# Changing a minibinder against the protease Prp

The binder covers a mostly helical surface of Prp, the ribosomal processing cysteine protease from Synergistales. This surface mixes alanines, valines, leucines and isoleucines with polar and charged side chains. No binding has been measured: all structures and outcomes here come from computational prediction.

Target sequence: MIEVRISVDKKGPLSVQARGHSGYAPRGKDIVCAAVSTLMHALLLGLRDVLGIQDTVYEIDEEEPRFFILWRESDLEDDRSRAVIDTVLRSLRSIADSYPKYVHIVEVNKK

Starting binder, 72 residues: HRLTKAEIAASLLEAGYRKLRRENPGGDEEVVQAAFALFHKALVAAYRESDGDDSEETVRVLDERFEELRRR

Predicted starting complex, target first:
Amino acid sequence: MIEVRISVDKKGPLSVQARGHSGYAPRGKDIVCAAVSTLMHALLLGLRDVLGIQDTVYEIDEEEPRFFILWRESDLEDDRSRAVIDTVLRSLRSIADSYPKYVHIVEVNKK
Amino acid sequence: HRLTKAEIAASLLEAGYRKLRRENPGGDEEVVQAAFALFHKALVAAYRESDGDDSEETVRVLDERFEELRRR
């Protein structure tokens, strides 16, 4: 199962981490893993390349696997970066809703 | 010039597709296209759930870009 962990504070989401294998299909045939990975890459590239937000923090471990992305609270206050963040997180929720045995969302509150 | 929501959405779709293709060189085309369709469906659902005035236009742009990309 893939765990998608979203850290939220009073202003909204500040980070997302995808970890683990979905178990939907064998390697190379797992469309659920591929779609989640594609969404995570789209978020990272959307912030860094499309919007030019170069100070986005990220960690990628292909062996675990684990994909972690962290942005600034100020990115939640800009309408374009907020749109990228909200869209990708809602898209991850949509996959989890469609494939609940293989992907689940965990929201963690930060103070 | 600021990018519109539709331009950002199209860029996310294309960036994701390019990454998907790069990670699956010579891979099973049916699997790649199924994963791309799932990615596209998830983005469309997310934009339809937004209450923004331009959400319908953004969904149209996403659908058009999806068809353009998968024909290649």
């Amino acid at each position: 199962m893939i765990e998608v962990r979203i850290s939220v504070d009073k202003k909204g989401p500040l980070s997302v981490q995808a970890r683990g294998h979905s178990g939907y299909a064998p390697r190379g045939k797992d469309i659920v893993c591929a779609a989640v990975s594609t969404l995570m890459h789209a978020l990272l590239l959307g912030l860094r390349d499309v919007l030019g937000i170069q100070d986005t923090v990220y960690e990628i471990d292909e062996e675990e696997p684990r994909f972690f992305i962290l942005w600034r609270e100020s990115d939640l206050e800009d309408d374009r970066s907020r749109a990228v963040i909200d869209t990708v997180l809602r898209s991850l929720r949509s996959i989890a809703d469609s494939y609940p045995k293989y992907v689940h969302i965990v929201e963690v509150n930060k103070k | 010039h600021r990018l519109t929501k539709a331009e950002i959405a199209a860029s996310l779709l294309e960036a994701g597709y390019r990454k998907l293709r790069r990670e699956n060189p010579g891979g099973d085309e049916e699997v790649v296209q199924a994963a791309f369709a799932l990615f596209h469906k998830a983005l469309v659902a997310a934009y339809r759930e937004s209450d923004g005035d331009d959400s319908e236009e953004t969904v149209r742009v996403l659908d058009e870009r999806f068809e353009e990309l998968r024909r290649r």

The binder's first helix lies against target H41, L45, V50, R80 and V84. Its second runs from target I31 and A35 across to T87, S91 and I95. Each variant is built on the template, meaning the best design so far, and changed positions always belong to the binder.

## 1. Positions 2 and 47

With R to K at position 2 and Y to F at position 47, the target is predicted to find the binder a far looser partner. In the template, R2 forms a salt bridge with target D78 and lies against R80, while Y47 rests on target T87. Both changes are conservative, yet the variant cannot be placed reliably on the target, leaving no new contacts to interpret.

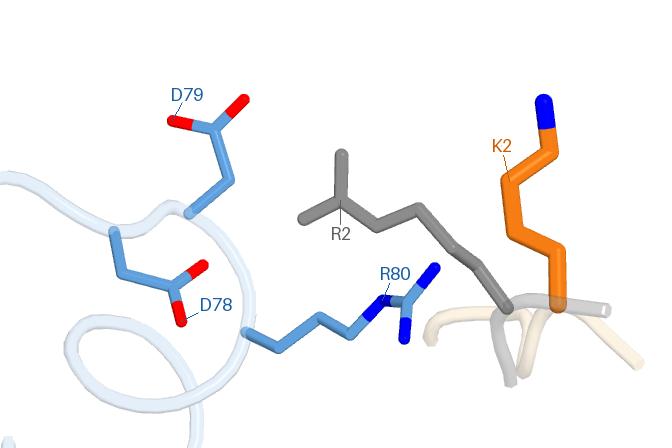
R to K at position 2 near target D78, D79 and R80, with the old side chain gray, the new one orange and target residues blue. Each close-up shows one of several predicted models, with close polar atoms joined by dashes; the discussion ignores those that don't recur across predictions.

## 2. Positions 3 and 34

The variant with L to F at position 3 and A to D at position 34 looks, in prediction, like a worse binder than the template. F3 settles on target V50, which leucine only grazes, but binder R2 and L12 lose their packing against target R80 and V84, respectively. Position 34 stays at the fringe of target I31. The losses may outweigh the ring's added contact.

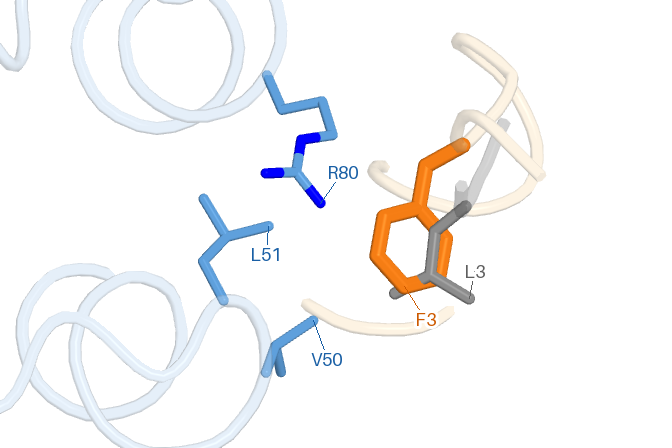
L to F at position 3, with target V50, L51 and R80.

## 3. Positions 46 and 50

Introduced together, A to I at position 46 and S to A at position 50 give a computed affinity that is severely compromised. Binder A46, in the second helix, sits against target T87 and R90, and S50 just reaches R90. No dependable complex emerges for the variant. Branched isoleucine may not fit where alanine does, though its effect is not isolated.

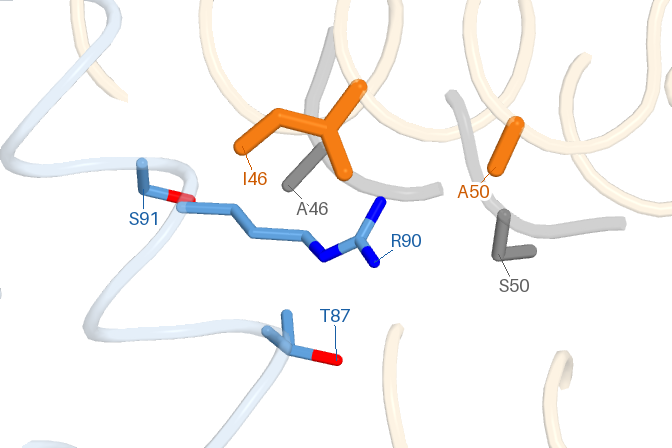
A to I at position 46 and S to A at position 50, with target T87, R90 and S91.

## 4. Positions 15 and 24

Against the template, A to L at position 15 with N to F at position 24 is predicted to make a better binder. L15 keeps the first helix's contact with target L45 using a larger nonpolar side chain. In the following loop, N24 has no steady partner, whereas F24 lies on target G28 and A34. Either could help by burying more surface, and both enter the template.

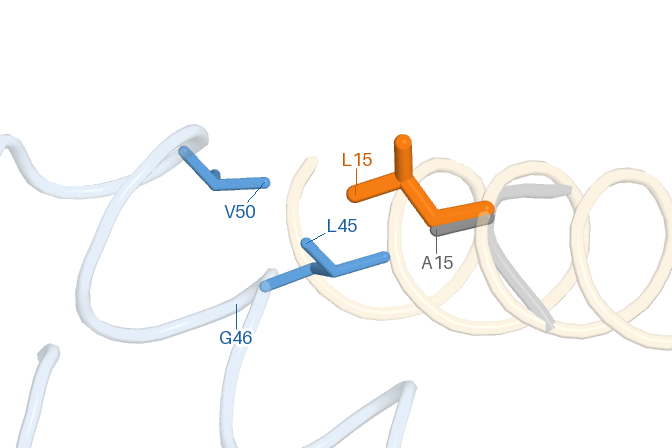
A to L at position 15, with target L45, G46 and V50.

## 5. Positions 19 and 39

The mutant with K to Y at position 19 and F to V at position 39 is expected to bind more avidly than the template. Lysine touches target H41, while tyrosine spreads over S37, T38 and H41. Binder V39 keeps target T38 and L39 and trades A42 for A35. Binder L12 now reaches target A42, and binder L43 reaches target L39, perhaps because removing the phenyl ring lets the helices settle. Both changes are carried forward.

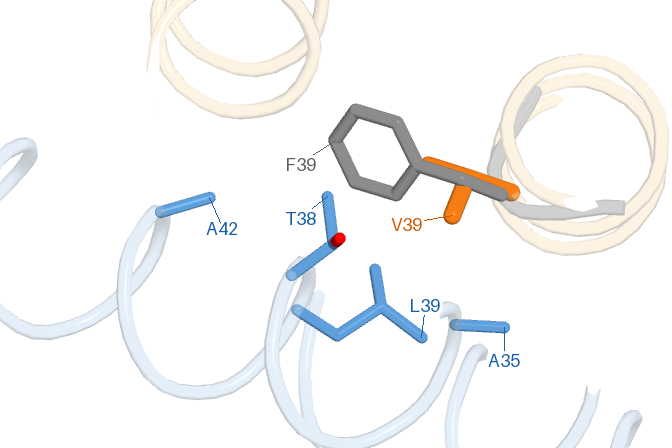
F to V at position 39, with target A35, T38, L39 and A42.

## 6. Positions 2 and 16

As for R to Y at position 2 with G to L at position 16, predicted binding is much looser. R2, now paired with target D79, gives way to a tyrosine with no lasting contact. L16 reaches target T38, L39 and A42, where glycine hardly touches the surface, but binder L12 loses target A42, and binder A34 and L38 lose target I31. Crowding, the missing charge or both may be responsible.

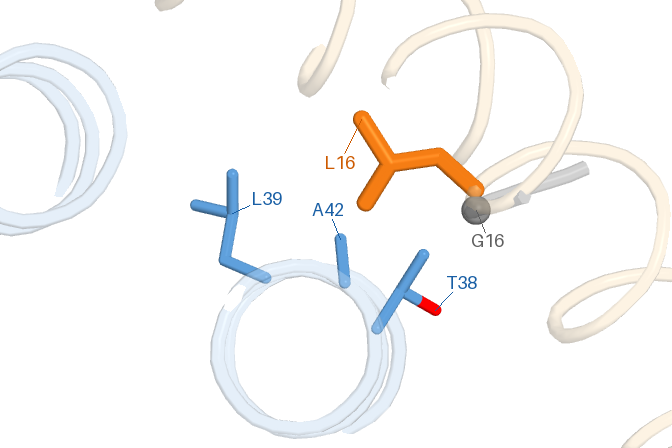
G to L at position 16, with target T38, L39 and A42.

## 7. Positions 32 and 58

If V to F at position 32 and T to I at position 58 are built in, the target is expected to find a tighter partner. Neither position, in the second and third helices respectively, holds a target contact before or after. Elsewhere, binder A46 gains target S91 and binder L38 loses target I95. The contacts do not explain the improvement. This variant becomes the template.

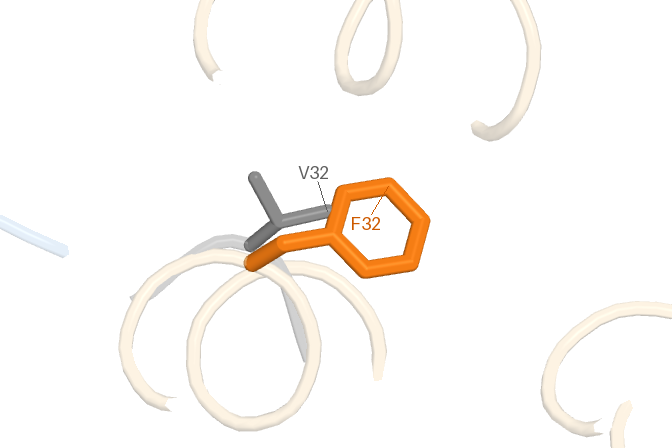
V to F at position 32, with no target residue close enough to draw.

## 8. Positions 11 and 38

Modelled with S to E at position 11 and L to D at position 38, the variant looks like a far worse binder. E11 retains little of serine's contact with target V50. D38 hydrogen bonds to target Y99 but gives up leucine's packing against I31 and A35. One hydrogen bond probably cannot repay the cost of bringing carboxylates to nonpolar surfaces.

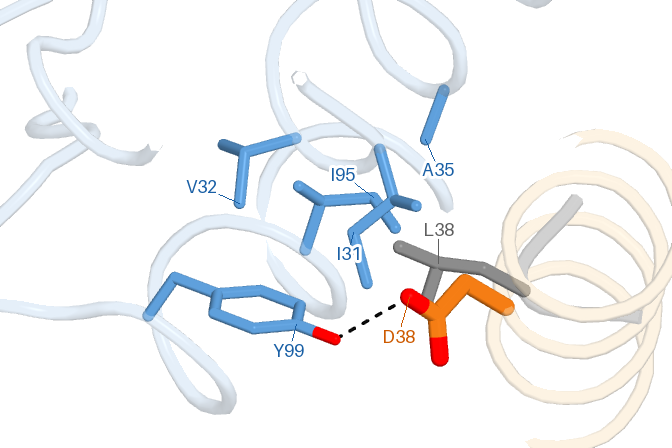
L to D at position 38, with target I31, V32, A35, I95 and Y99.

## 9. Positions 38 and 42

Introducing L to Y at position 38 and A to M at position 42 sharply reduces predicted affinity. Y38 exchanges target I31 for I95. M42 keeps the backbone hydrogen bond to target S91 and adds contact with S94. Although binder I8 gains target L51, binder A34 and A46 lose target I31 and S91, suggesting that the extra bulk displaces the second helix.

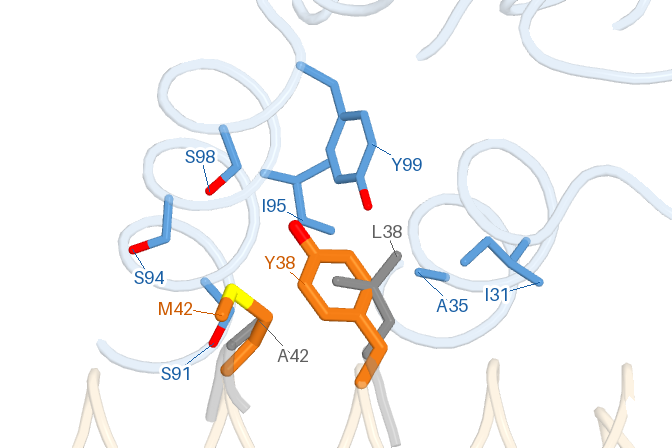
L to Y at position 38 and A to M at position 42, with target I31, A35, S91, S94, I95 and Y99.

## 10. Positions 34 and 50

Relative to the template, A to K at position 34 with S to E at position 50 is predicted to leave binding about the same. K34 touches target I31 as alanine now does. E50 makes fuller contact with target R90 than serine, but forms no salt bridge. Both sites seem able to accommodate these charges, and the template stays as it is.

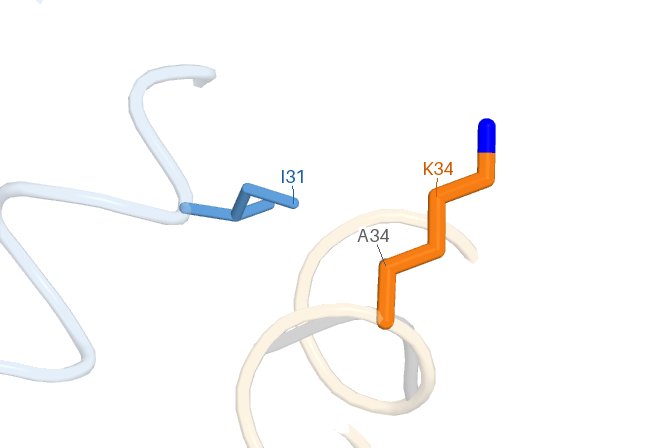
A to K at position 34, with target I31.

## 11. Positions 15 and 49

The mutant with L to A at position 15 and E to A at position 49 is expected to bind far less avidly. A15 still meets target L45 but no longer reaches A42. Position 49 only brushes target R90 either way. The shortened side chain at 15 is the more visible cause, although removing a negative charge near R90 may contribute.

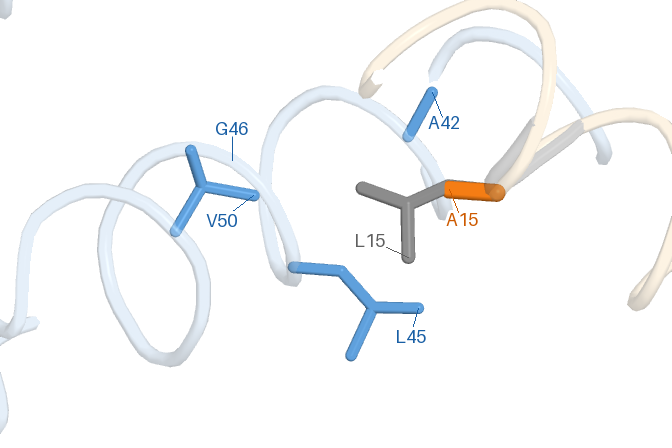
L to A at position 15, with target A42, L45, G46 and V50.

## 12. Positions 3 and 12

For L to V at position 3 with L to E at position 12, modelled binding is looser. V3 gains firmer contact with target R80. Binder L12 spans target A42 and T87, while E12 keeps only A42. Glutamate likely pays a penalty for shedding water between these two target helices.

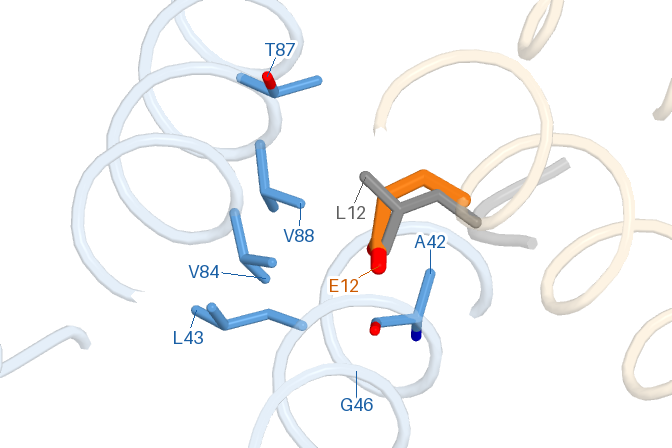
L to E at position 12, with target A42, L43, G46, V84, T87 and V88.

## 13. Positions 11 and 16

If S to W at position 11 and G to Y at position 16 are introduced, the target is predicted to find a much looser partner. W11 adds target G46 to serine's contact with V50. Y16 covers target T38, L39 and A42, where glycine merely skims T38. Binder L20 gains target A34, but binder L43 and A46 lose target L39 and S91. As with leucine in variant 6, bulk at position 16 may wedge the surfaces apart.

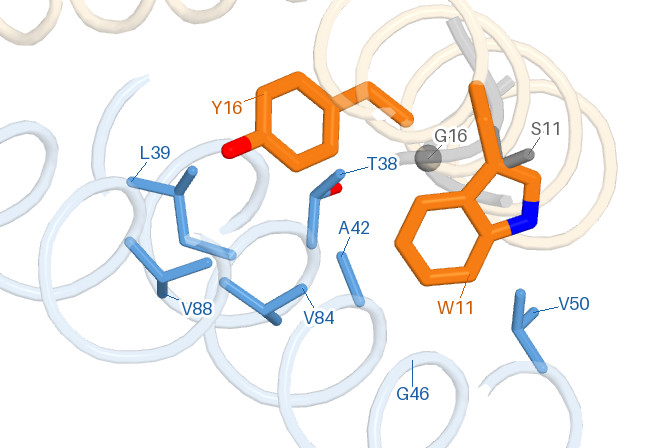
S to W at position 11 and G to Y at position 16, with target T38, L39, A42, G46 and V50.

## 14. Positions 42 and 46

The variant with A to Q at both positions 42 and 46 looks, as computed, like a far poorer binder. Q42 gains a hydrogen bond to target S94 but loses the backbone hydrogen bond to S91. Q46 keeps target T87 and R90 and loses S91. Together with variants 3 and 9, this suggests that the helices approach too closely here for large side chains.

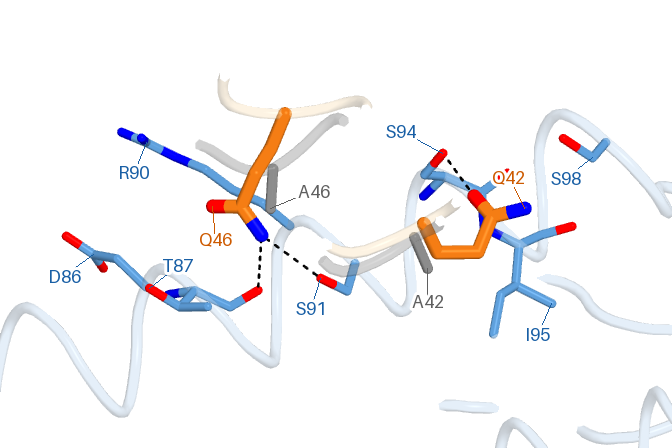
A to Q at positions 42 and 46, with target T87, R90, S91, S94 and I95.

## 15. Positions 23 and 55

Placed in the binder, E to L at position 23 and S to N at position 55 give an improved predicted affinity. E23 has no steady contact in this template, whereas L23 rests on target A34, plausibly extending the nonpolar patch beside binder F24. Position 55 makes no stable contact in either form. Binder I8 also gains target V84, and binder S50 hydrogen bonds to target R90. Both changes join the template.

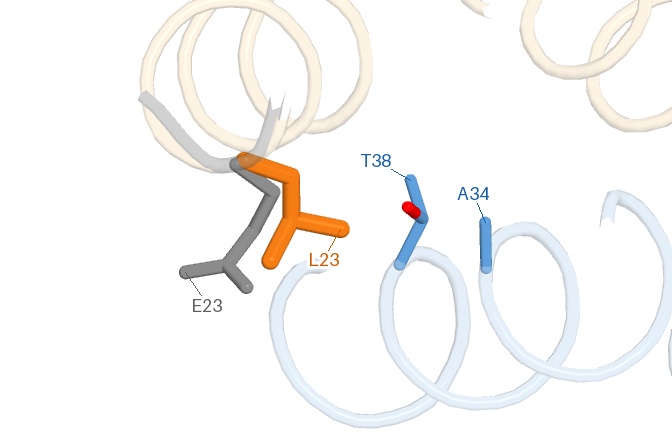
E to L at position 23, with target A34 and T38.

## 16. Positions 19 and 50

Against the template, Y to H at position 19 with S to A at position 50 is predicted to leave binding essentially unchanged. Histidine preserves tyrosine's hydrogen bond to target S37 and its packing against T38 and H41. A50 loses the hydrogen bond to target R90, while binder L20 gains target A34. Either ring appears to serve, and the bond to R90 seems dispensable. The template is retained.

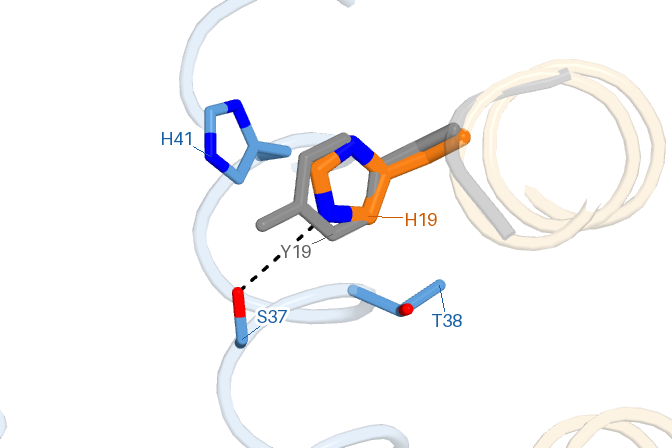
Y to H at position 19, with target S37, T38 and H41.

## 17. Positions 20 and 38

The mutant with L to F at both positions 20 and 38 is expected to bind much less avidly. Position 20 shifts from target T38 to A34. F38 keeps all of leucine's partners and adds target I95. However, binder R2 loses its salt bridge to target D79, and binder L15 and A34 lose target A42 and I31. The rings may disturb how the whole binder sits.

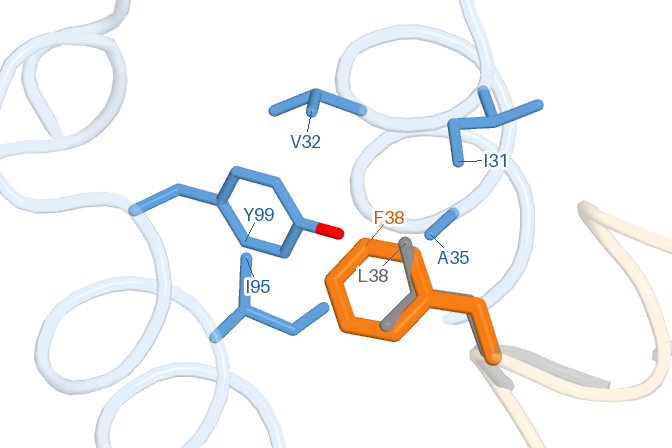
L to F at position 38, with target I31, V32, A35, I95 and Y99.

## The resulting design

Variant 15 is the best overall, with a confidently modelled interface and far better predicted binding than the start. It carries the new residues L15, Y19, L23, F24, F32, V39, N55 and I58.

Final sequence: HRLTKAEIAASLLELGYRYLRRLFPGGDEEVFQAAFALVHKALVAAYRESDGDDNEEIVRVLDERFEELRRR

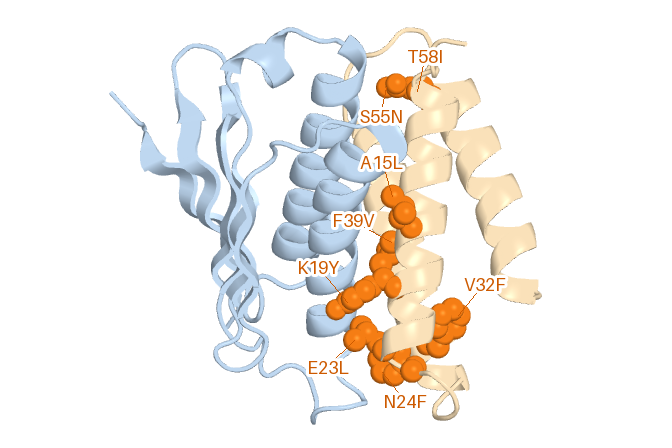
The final complex, with the target pale blue, the binder pale orange and side chains that differ from the start as orange spheres.

## What this target wants from a binder

Because the changes come in pairs, preferences at single positions are inferences. Along the first helix and the following loop, the predictions favor nonpolar side chains: leucines at 12 and 15 around target A42, and L23 and F24 over target A34. Position 19 suits a ring that can hydrogen bond to target S37. On the second helix, they favor moderate aliphatic size, with L38 against target I31, A35 and Y99, and V39 against target A35 and T38.

They also favor glycine at 16 and alanines at 42 and 46, where space appears tight, and arginine at 2 beside target D78 and D79. They disfavor bulk at those small positions, aromatic rings at 38, and acidic side chains at 11, 12 or 38. A larger side chain appears useful where it reaches open surface without displacing the rest of the interface.